# Tuning a minibinder against DNA polymerase III subunit delta

The target, DNA polymerase III subunit delta from Brevibacillus: MQTLKKAVNDIQNNKISSLYVLFGSETYLINEFIQLLKEKVINSEYCDLNYGYHDCNEVPIEEVVIEAGTIPFLSEKRLVCAYNASFLTGIKDKMEHNVEKLLEFISTPSEFSTLVLIAPNDKLDERKKVVKELKAKACLLSCQPLKGNQLSKWVSNKGAENGVILPLPQATYLADIIGNDLGQLSSEIYKLATYVGSAQVITNEVIDLLASPALDRDVFGLIDHVVQGSMKDAYRILFDCFTSGEEPIKILALFVRHFRIMLQVKLLIDQGNKPEKLASILGVHPYSIKKASEHQRLFSEKALRHFLSILADDDFKMKTGKVNKQLALQLFIAKVAEECNLNKNDM

The starting 90-residue minibinder: MSNREKVKEIAESMIEQTKNKEELSDKEMIELLKLLEEMVELASEGEDEESKKLKEEILRAALVNIRRGGTKPRFLVKRLEKVVERLEKS

Here is the predicted structure of the unmutated complex.
Amino acid sequence: MQTLKKAVNDIQNNKISSLYVLFGSETYLINEFIQLLKEKVINSEYCDLNYGYHDCNEVPIEEVVIEAGTIPFLSEKRLVCAYNASFLTGIKDKMEHNVEKLLEFISTPSEFSTLVLIAPNDKLDERKKVVKELKAKACLLSCQPLKGNQLSKWVSNKGAENGVILPLPQATYLADIIGNDLGQLSSEIYKLATYVGSAQVITNEVIDLLASPALDRDVFGLIDHVVQGSMKDAYRILFDCFTSGEEPIKILALFVRHFRIMLQVKLLIDQGNKPEKLASILGVHPYSIKKASEHQRLFSEKALRHFLSILADDDFKMKTGKVNKQLALQLFIAKVAEECNLNKNDM
Amino acid sequence: MSNREKVKEIAESMIEQTKNKEELSDKEMIELLKLLEEMVELASEGEDEESKKLKEEILRAALVNIRRGGTKPRFLVKRLEKVVERLEKS
């Protein structure tokens, strides 16, 4: 059995097996591997004629094998994929499969076709003759969720595929922020790469700027503008949230979270806790702690408790229909702005 | 006095308070938002289609106001004039 990394590297060097078996619960890796095979094996002009993708719940394996044995149309190679290959597992087949025809294909590999079998679950039934033969003659790839160092290496390599340098510490940091959803990580890496440009190094600062959810960034930016006295820009962010279809109750929840973290940061600092420990103590993302730490300095503990009381009242009223949700948010922002101005004028 | 008459009086007062100002202070913005909330509350007490349309007009005035940054009252005044016109036509 070989690693997914080695198999991908072999395909990129035109070392393509006639047989692949993909199994495991990480469908992102399975789909990415099939897409790589399509790009390397199939002429895009004739893709429909030389690429087959079949559901083994609806098509018996002997028909898939016949297609794999068919000479490619105006191309060097054919690619045939069979998913839901339950006959490789302990799962009950939904139709009869002539596995002997598959065994014949395994023993006499095609020179012009690649056959890909995709199992419907995490593991193969190694007691079955067909699985034993595939272990001996096919490229078997376990596509499991990535974690720890494997995930960090995958993230770093994905950066390189996008033309940027994503060092392992930054790859680990990004994975800590986003989690192990490979589709989401791929999307964020693409965004980071686009922002910094080709051949640039991804820093924690760029990750902090771009990897936060867009709505969280809008809330942080809104409060930045309020404390800076830039009310035009603060209300523009709020307007954009409303017109993009964000639910006001969701925006309220983010205000509650941010003001709660601001209060918690203020209290922990007053108790003598080190700033570098706050994210760990609170179990909160470092960027959220950074913004809360910046903002909490501008408000007293009394003011923060007052705002949280207002937000709790607004939450109840919005959920019970006692207040217009958009006006309540506009009024809350104005009250925060007034508090900022009273502190300036009182001095 | 009817709720519609109260809404009209509030809207006319807001127009008069703000039409000659280039910018609103934060305190002035709070007071105007409270008046908008009162207008919405009064419009919401009616369940008929005209009360629903009035509520929508008031909320649109608030939304258009913040589109323009919320501090320049001329856009709010323009929308409030439409609210008054609706009330006079009904």

The binder's second and third helices rest on a largely hydrophobic target surface that includes Tyr235, Phe239, Phe242, Leu327, Leu331 and Ala334. Below, residues numbered up to 90 are the binder's, and higher numbers are the target's. All structures and effects on binding come from computational prediction, not experiment.

## Round 1: Leu63Met + Thr71Asp

Q: What do a longer side chain and a new acid do on helix 3?

A: Predicted binding is much stronger, making this the baseline, the design that subsequent mutations build on. Flexible Met63 keeps leucine's contacts with Phe239 and Phe242 and also reaches Gln326. Thr71 only grazes Met231, whereas Asp71 forms a salt bridge with Lys232. Either mutation could drive the gain.

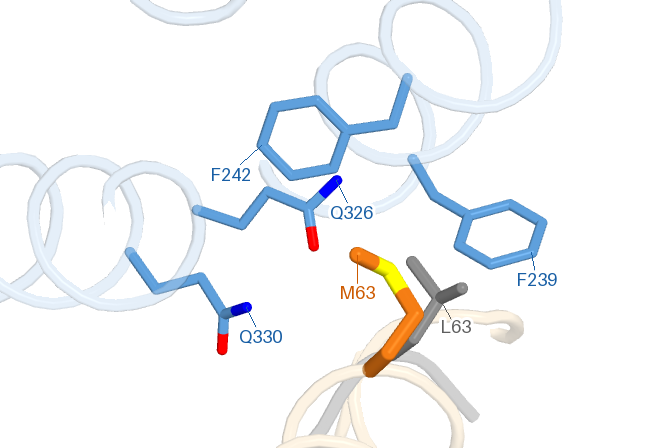
Leu63Met beside Phe239, Phe242 and Gln326, with the old side chain gray, the new one orange and target residues blue. These views use one predicted model apiece and draw its polar contacts as dashes; the text follows the consensus of the predictions, so the two can differ.

## Round 2: Leu33Ala + Leu36Phe

Q: What if bulk moves one turn along helix 2?

A: Predicted binding is improved, and both mutations are kept. Leu33 sits against Tyr235 and Gln330, which Ala33 only brushes. Phe36 skims Leu327 and Gln330, where leucine has no steady contact. The benefit may be indirect: Glu23 now pairs with Lys232, and Asp26 hydrogen-bonds to Met231's backbone.

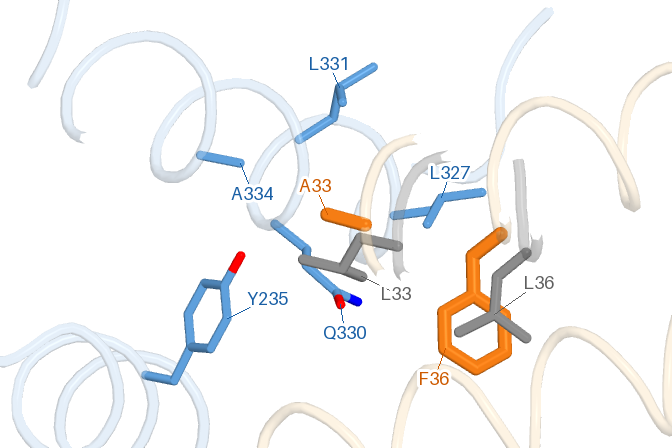
Leu33Ala + Leu36Phe near Tyr235, Leu327 and Gln330.

## Round 3: Phe36Leu + Met63Ala + Asn65Lys

Q: How do two smaller side chains and a lysine fare?

A: The trio is predicted to be severely damaging and is dropped. The binder cannot be placed reliably. Plausibly, alanine is too short to replace Met63 against Phe239 and Phe242, while lysine disrupts Asn65's hydrogen bond to Gln330.

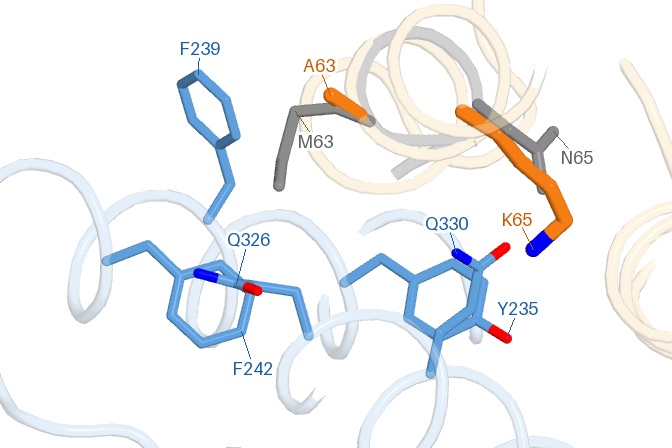
Met63Ala + Asn65Lys overlaid on the baseline pose, near Phe239, Phe242 and Gln330.

## Round 4: Asp26Glu + Leu59Glu + Asp71Asn

Q: What comes of redistributing negative charge?

A: Predicted binding is weaker, so the baseline stands. Glu26 preserves aspartate's backbone hydrogen bonds. Glu59 hydrogen-bonds to Asn324 but gives up leucine's hydrophobic contact with Leu327, and neutral Asn71 loses the baseline's salt bridge to Arg236. Either loss could matter.

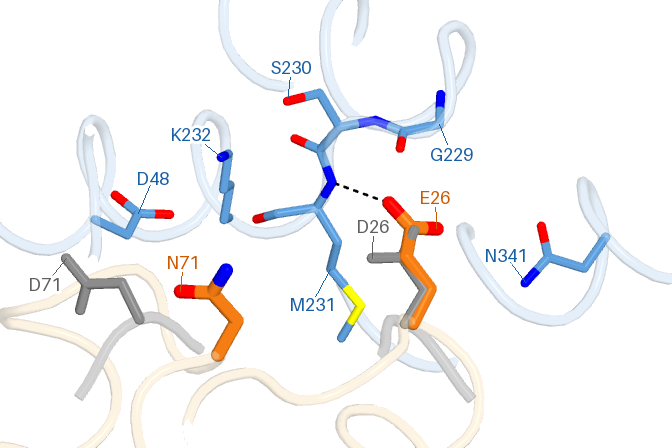
Asp26Glu + Asp71Asn near Ser230, Met231 and Lys232, with the old binder overlaid on the new pose.

## Round 5: Glu23Ile + Asp26Glu + Ala33Glu

Q: What if the loop loses an acid and helix 2 gains one?

A: Predicted binding is essentially unchanged, and the baseline stays. The binder docks differently, however. Ile23 meets Gln264 and Leu268 instead of Lys232, Glu26 leaves Ser230 and Met231 for salt bridges with Arg257 and Arg260, and Glu33 finds no steady partner. This says little about their fit at the original site.

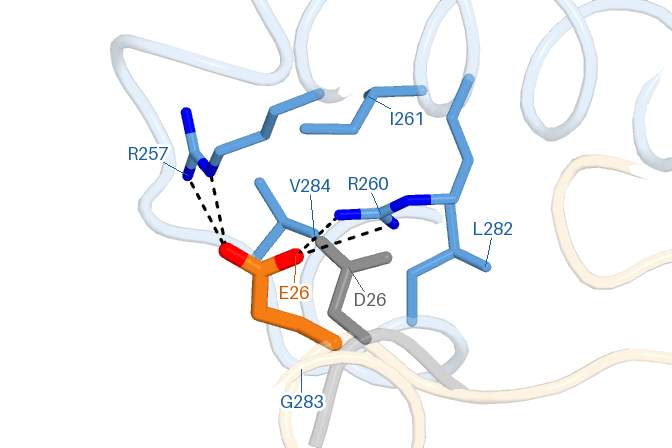
Asp26Glu near Arg257, Arg260 and Leu282, with the old binder overlaid on the new pose.

## Round 6: Ile30Lys + Ala62Lys

Q: How does the interface respond to two lysines?

A: They are predicted to destabilize the complex greatly and are discarded. No dependable pose emerges. Ile30 nestles among Met231, Ala334, Ala337 and Glu338, a mostly nonpolar spot likely to resist buried charge. Lys62 may crowd Gln330, which hydrogen-bonds to Ala62's backbone.

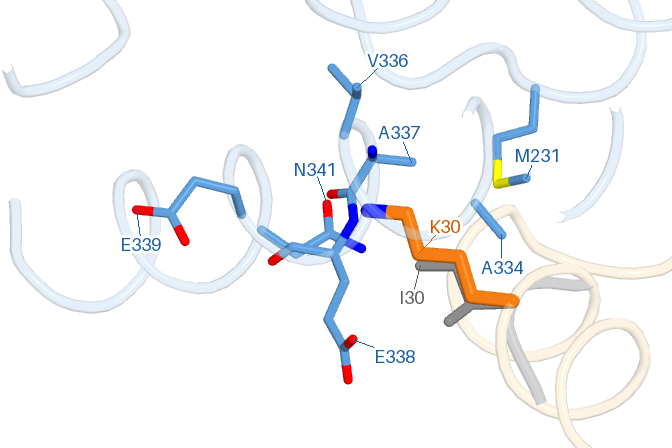
Ile30Lys overlaid on the baseline pose, near Met231, Ala334 and Ala337.

## Round 7: Asp26Asn + Phe36Leu

Q: What happens when an acid becomes an amide and leucine returns?

A: Predicted binding is much weaker, and neither mutation is kept. Asn26 hydrogen-bonds to the backbone of Gly229 instead of Ser230 and Met231, perhaps because a carboxylate better suits neighboring backbone NH groups. Asp71 replaces Glu23 as Lys232's partner. Leu36 makes the same light contacts as phenylalanine, but it also features in round 3 and may contribute.

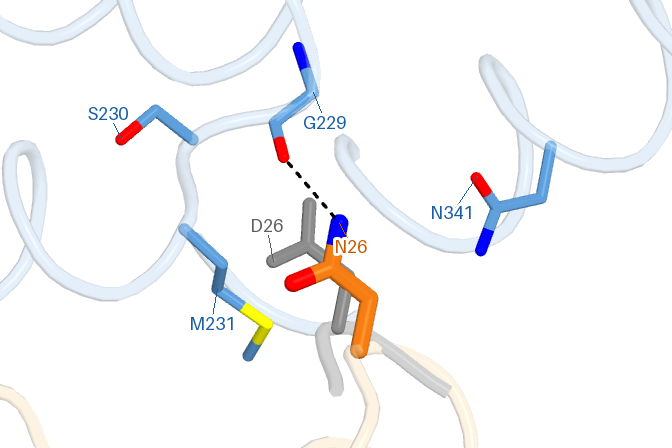
Asp26Asn beside Gly229, Ser230 and Met231.

## Round 8: Met29Gln + Ile30Thr + Leu59Lys

Q: What if three hydrophobic residues turn polar?

A: Predicted binding is sharply reduced, leaving the baseline in place. The binder's position becomes uncertain. In the baseline, Met29 lies against Met231, Lys232 and Tyr235, Ile30 against Ala334, and Leu59 against Leu327. Polar replacements probably cover these surfaces less favorably.

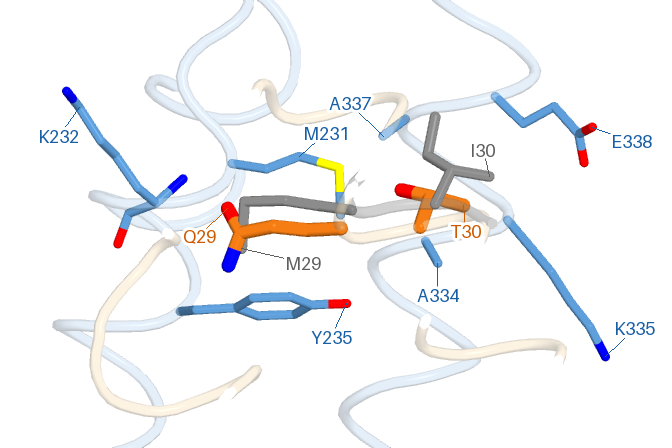
Met29Gln + Ile30Thr overlaid on the baseline pose, near Met231, Tyr235 and Ala334.

## Round 9: Glu23Phe + Phe36Tyr

Q: What do an extra ring and a hydroxyl bring?

A: The pair is predicted to be damaging and is set aside. Phe23 forfeits the salt bridge to Lys232 without finding another partner. Tyr36 still grazes Leu327 but no longer Gln330, which also loses its hydrogen bond with Asn65. The lost polar contacts may explain the decline.

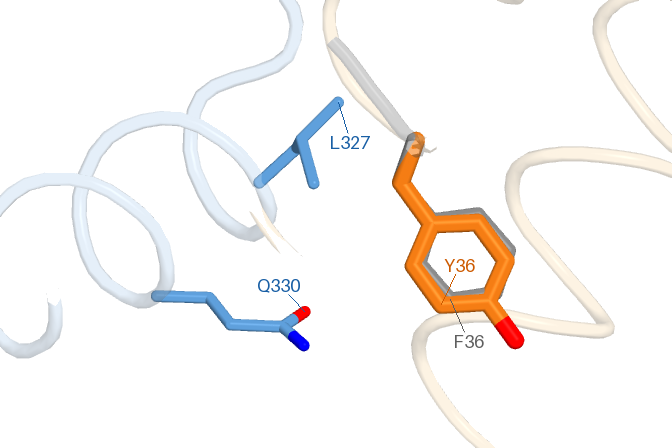
Phe36Tyr near Leu327 and Gln330.

## Round 10: Met29Glu + Lys34Ser + Glu37Arg

Q: How does a new charge pattern on helix 2 fare?

A: Predicted binding is far weaker, so the baseline holds. With no reliable pose, only the old contacts offer clues. Glu29 would put charge where methionine meets Tyr235, Ser34 cannot keep lysine's salt bridge to Glu338, and Arg37 may disturb glutamate's contact with Leu331.

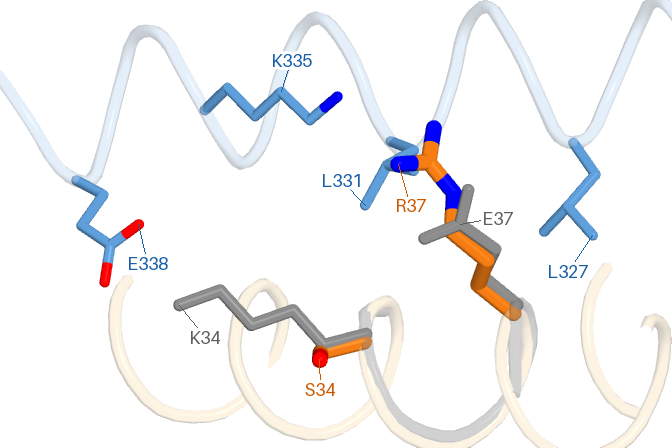
Lys34Ser + Glu37Arg overlaid on the baseline pose, near Leu331, Lys335 and Glu338.

## Round 11: Ile30Leu + Met63Tyr

Q: What if two packing residues change shape?

A: This is predicted to destabilize the complex severely and is not adopted. The binder has no trustworthy placement. Leucine branches differently from Ile30 and may fit poorly against Ala334, while rigid tyrosine may clash where Met63 meets Phe239 and Phe242.

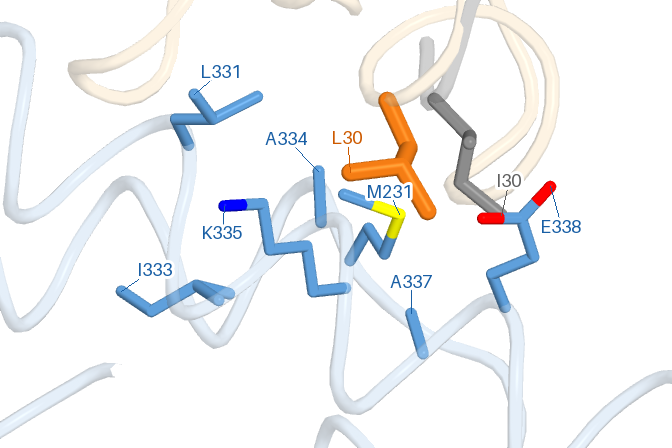
Ile30Leu overlaid on the baseline pose, near Met231, Ala334 and Glu338.

## Round 12: Ile30Val + Arg67Tyr

Q: What follows from trimming isoleucine and trading arginine for a ring?

A: Predicted binding is reduced, and both are dropped. Val30, one carbon smaller, keeps Met231, Ala334 and Glu338 but misses Ala337. Tyr67 rests on Phe239, as arginine does. Looser packing at 30 is a plausible cause, though the lost charge could also count.

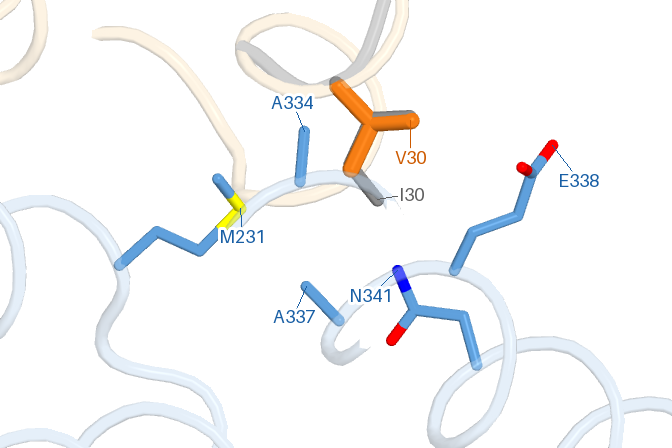
Ile30Val near Met231, Ala334 and Ala337.

## Round 13: Thr18Ile + Arg60Lys + Asn65Ser

Q: What do one mutation in helix 1 and two in helix 3 do?

A: Together they are predicted to be advantageous, and they join the baseline. Positions 18 and 60 have no steady target contact before or after. Ser65 retains asparagine's hydrogen bond to Gln330, Ala33 settles against Leu331, and Ala62 loses its backbone bond to Gln330. These contacts do not clearly explain the gain.

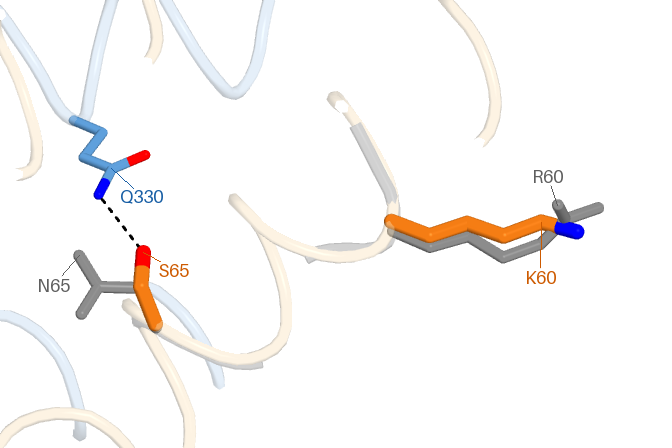
Arg60Lys + Asn65Ser, shown with Gln330.

## Round 14: Glu23Met + Leu59Gly

Q: How do methionine in the loop and glycine in helix 3 fare?

A: Predicted binding is weaker, and the baseline remains. Met23 touches Lys232 but cannot form glutamate's salt bridge. Gly59 loses Leu327, scarcely reaches Asn324, and may also loosen its helix.

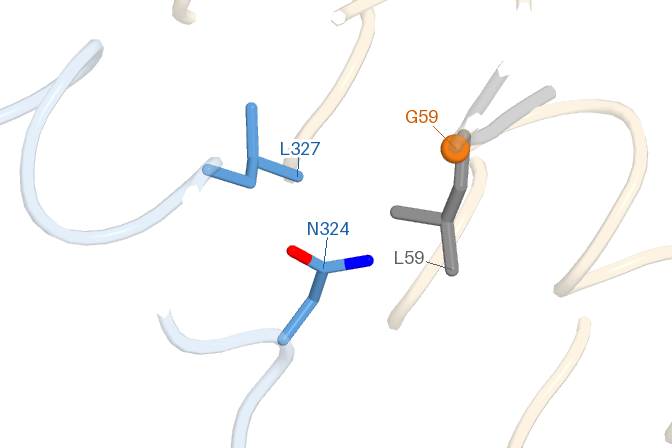
Leu59Gly near Asn324 and Leu327.

## What this target wants

The best design combines rounds 1, 2 and 13, and its predicted binding is much stronger than the starting design's: MSNREKVKEIAESMIEQIKNKEELSDKEMIELAKLFEEMVELASEGEDEESKKLKEEILKAAMVSIRRGGDKPRFLVKRLEKVVERLEKS

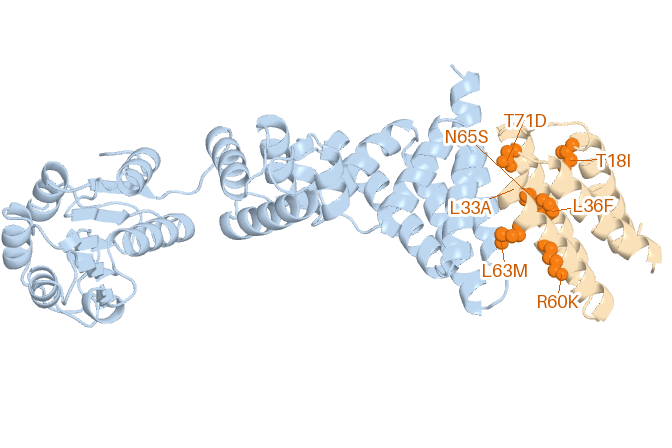
The final complex, with the target pale blue, the binder pale orange and mutated side chains as orange spheres.

Because mutations come in groups, preferences at single positions are inferences. The predictions favor a well-fitted hydrophobic center: Met29 against Met231 and Tyr235, Ile30 against Ala334 and Ala337, Val40 and Leu59 on Leu327, and Met63 and Ile66 on the aromatic patch around Phe239. They also favor small Ala33 paired with aromatic Phe36.

Around that center, they favor an acid at 23 for Lys232, an acid at 26 for the Ser230 and Met231 backbone, lysine at 34 for Glu338, and a small hydrogen-bonding residue at 65 for Gln330. They argue against neutralizing those acids, putting polar or charged side chains at 29, 30 or 59, and reshaping Ile30 or Met63.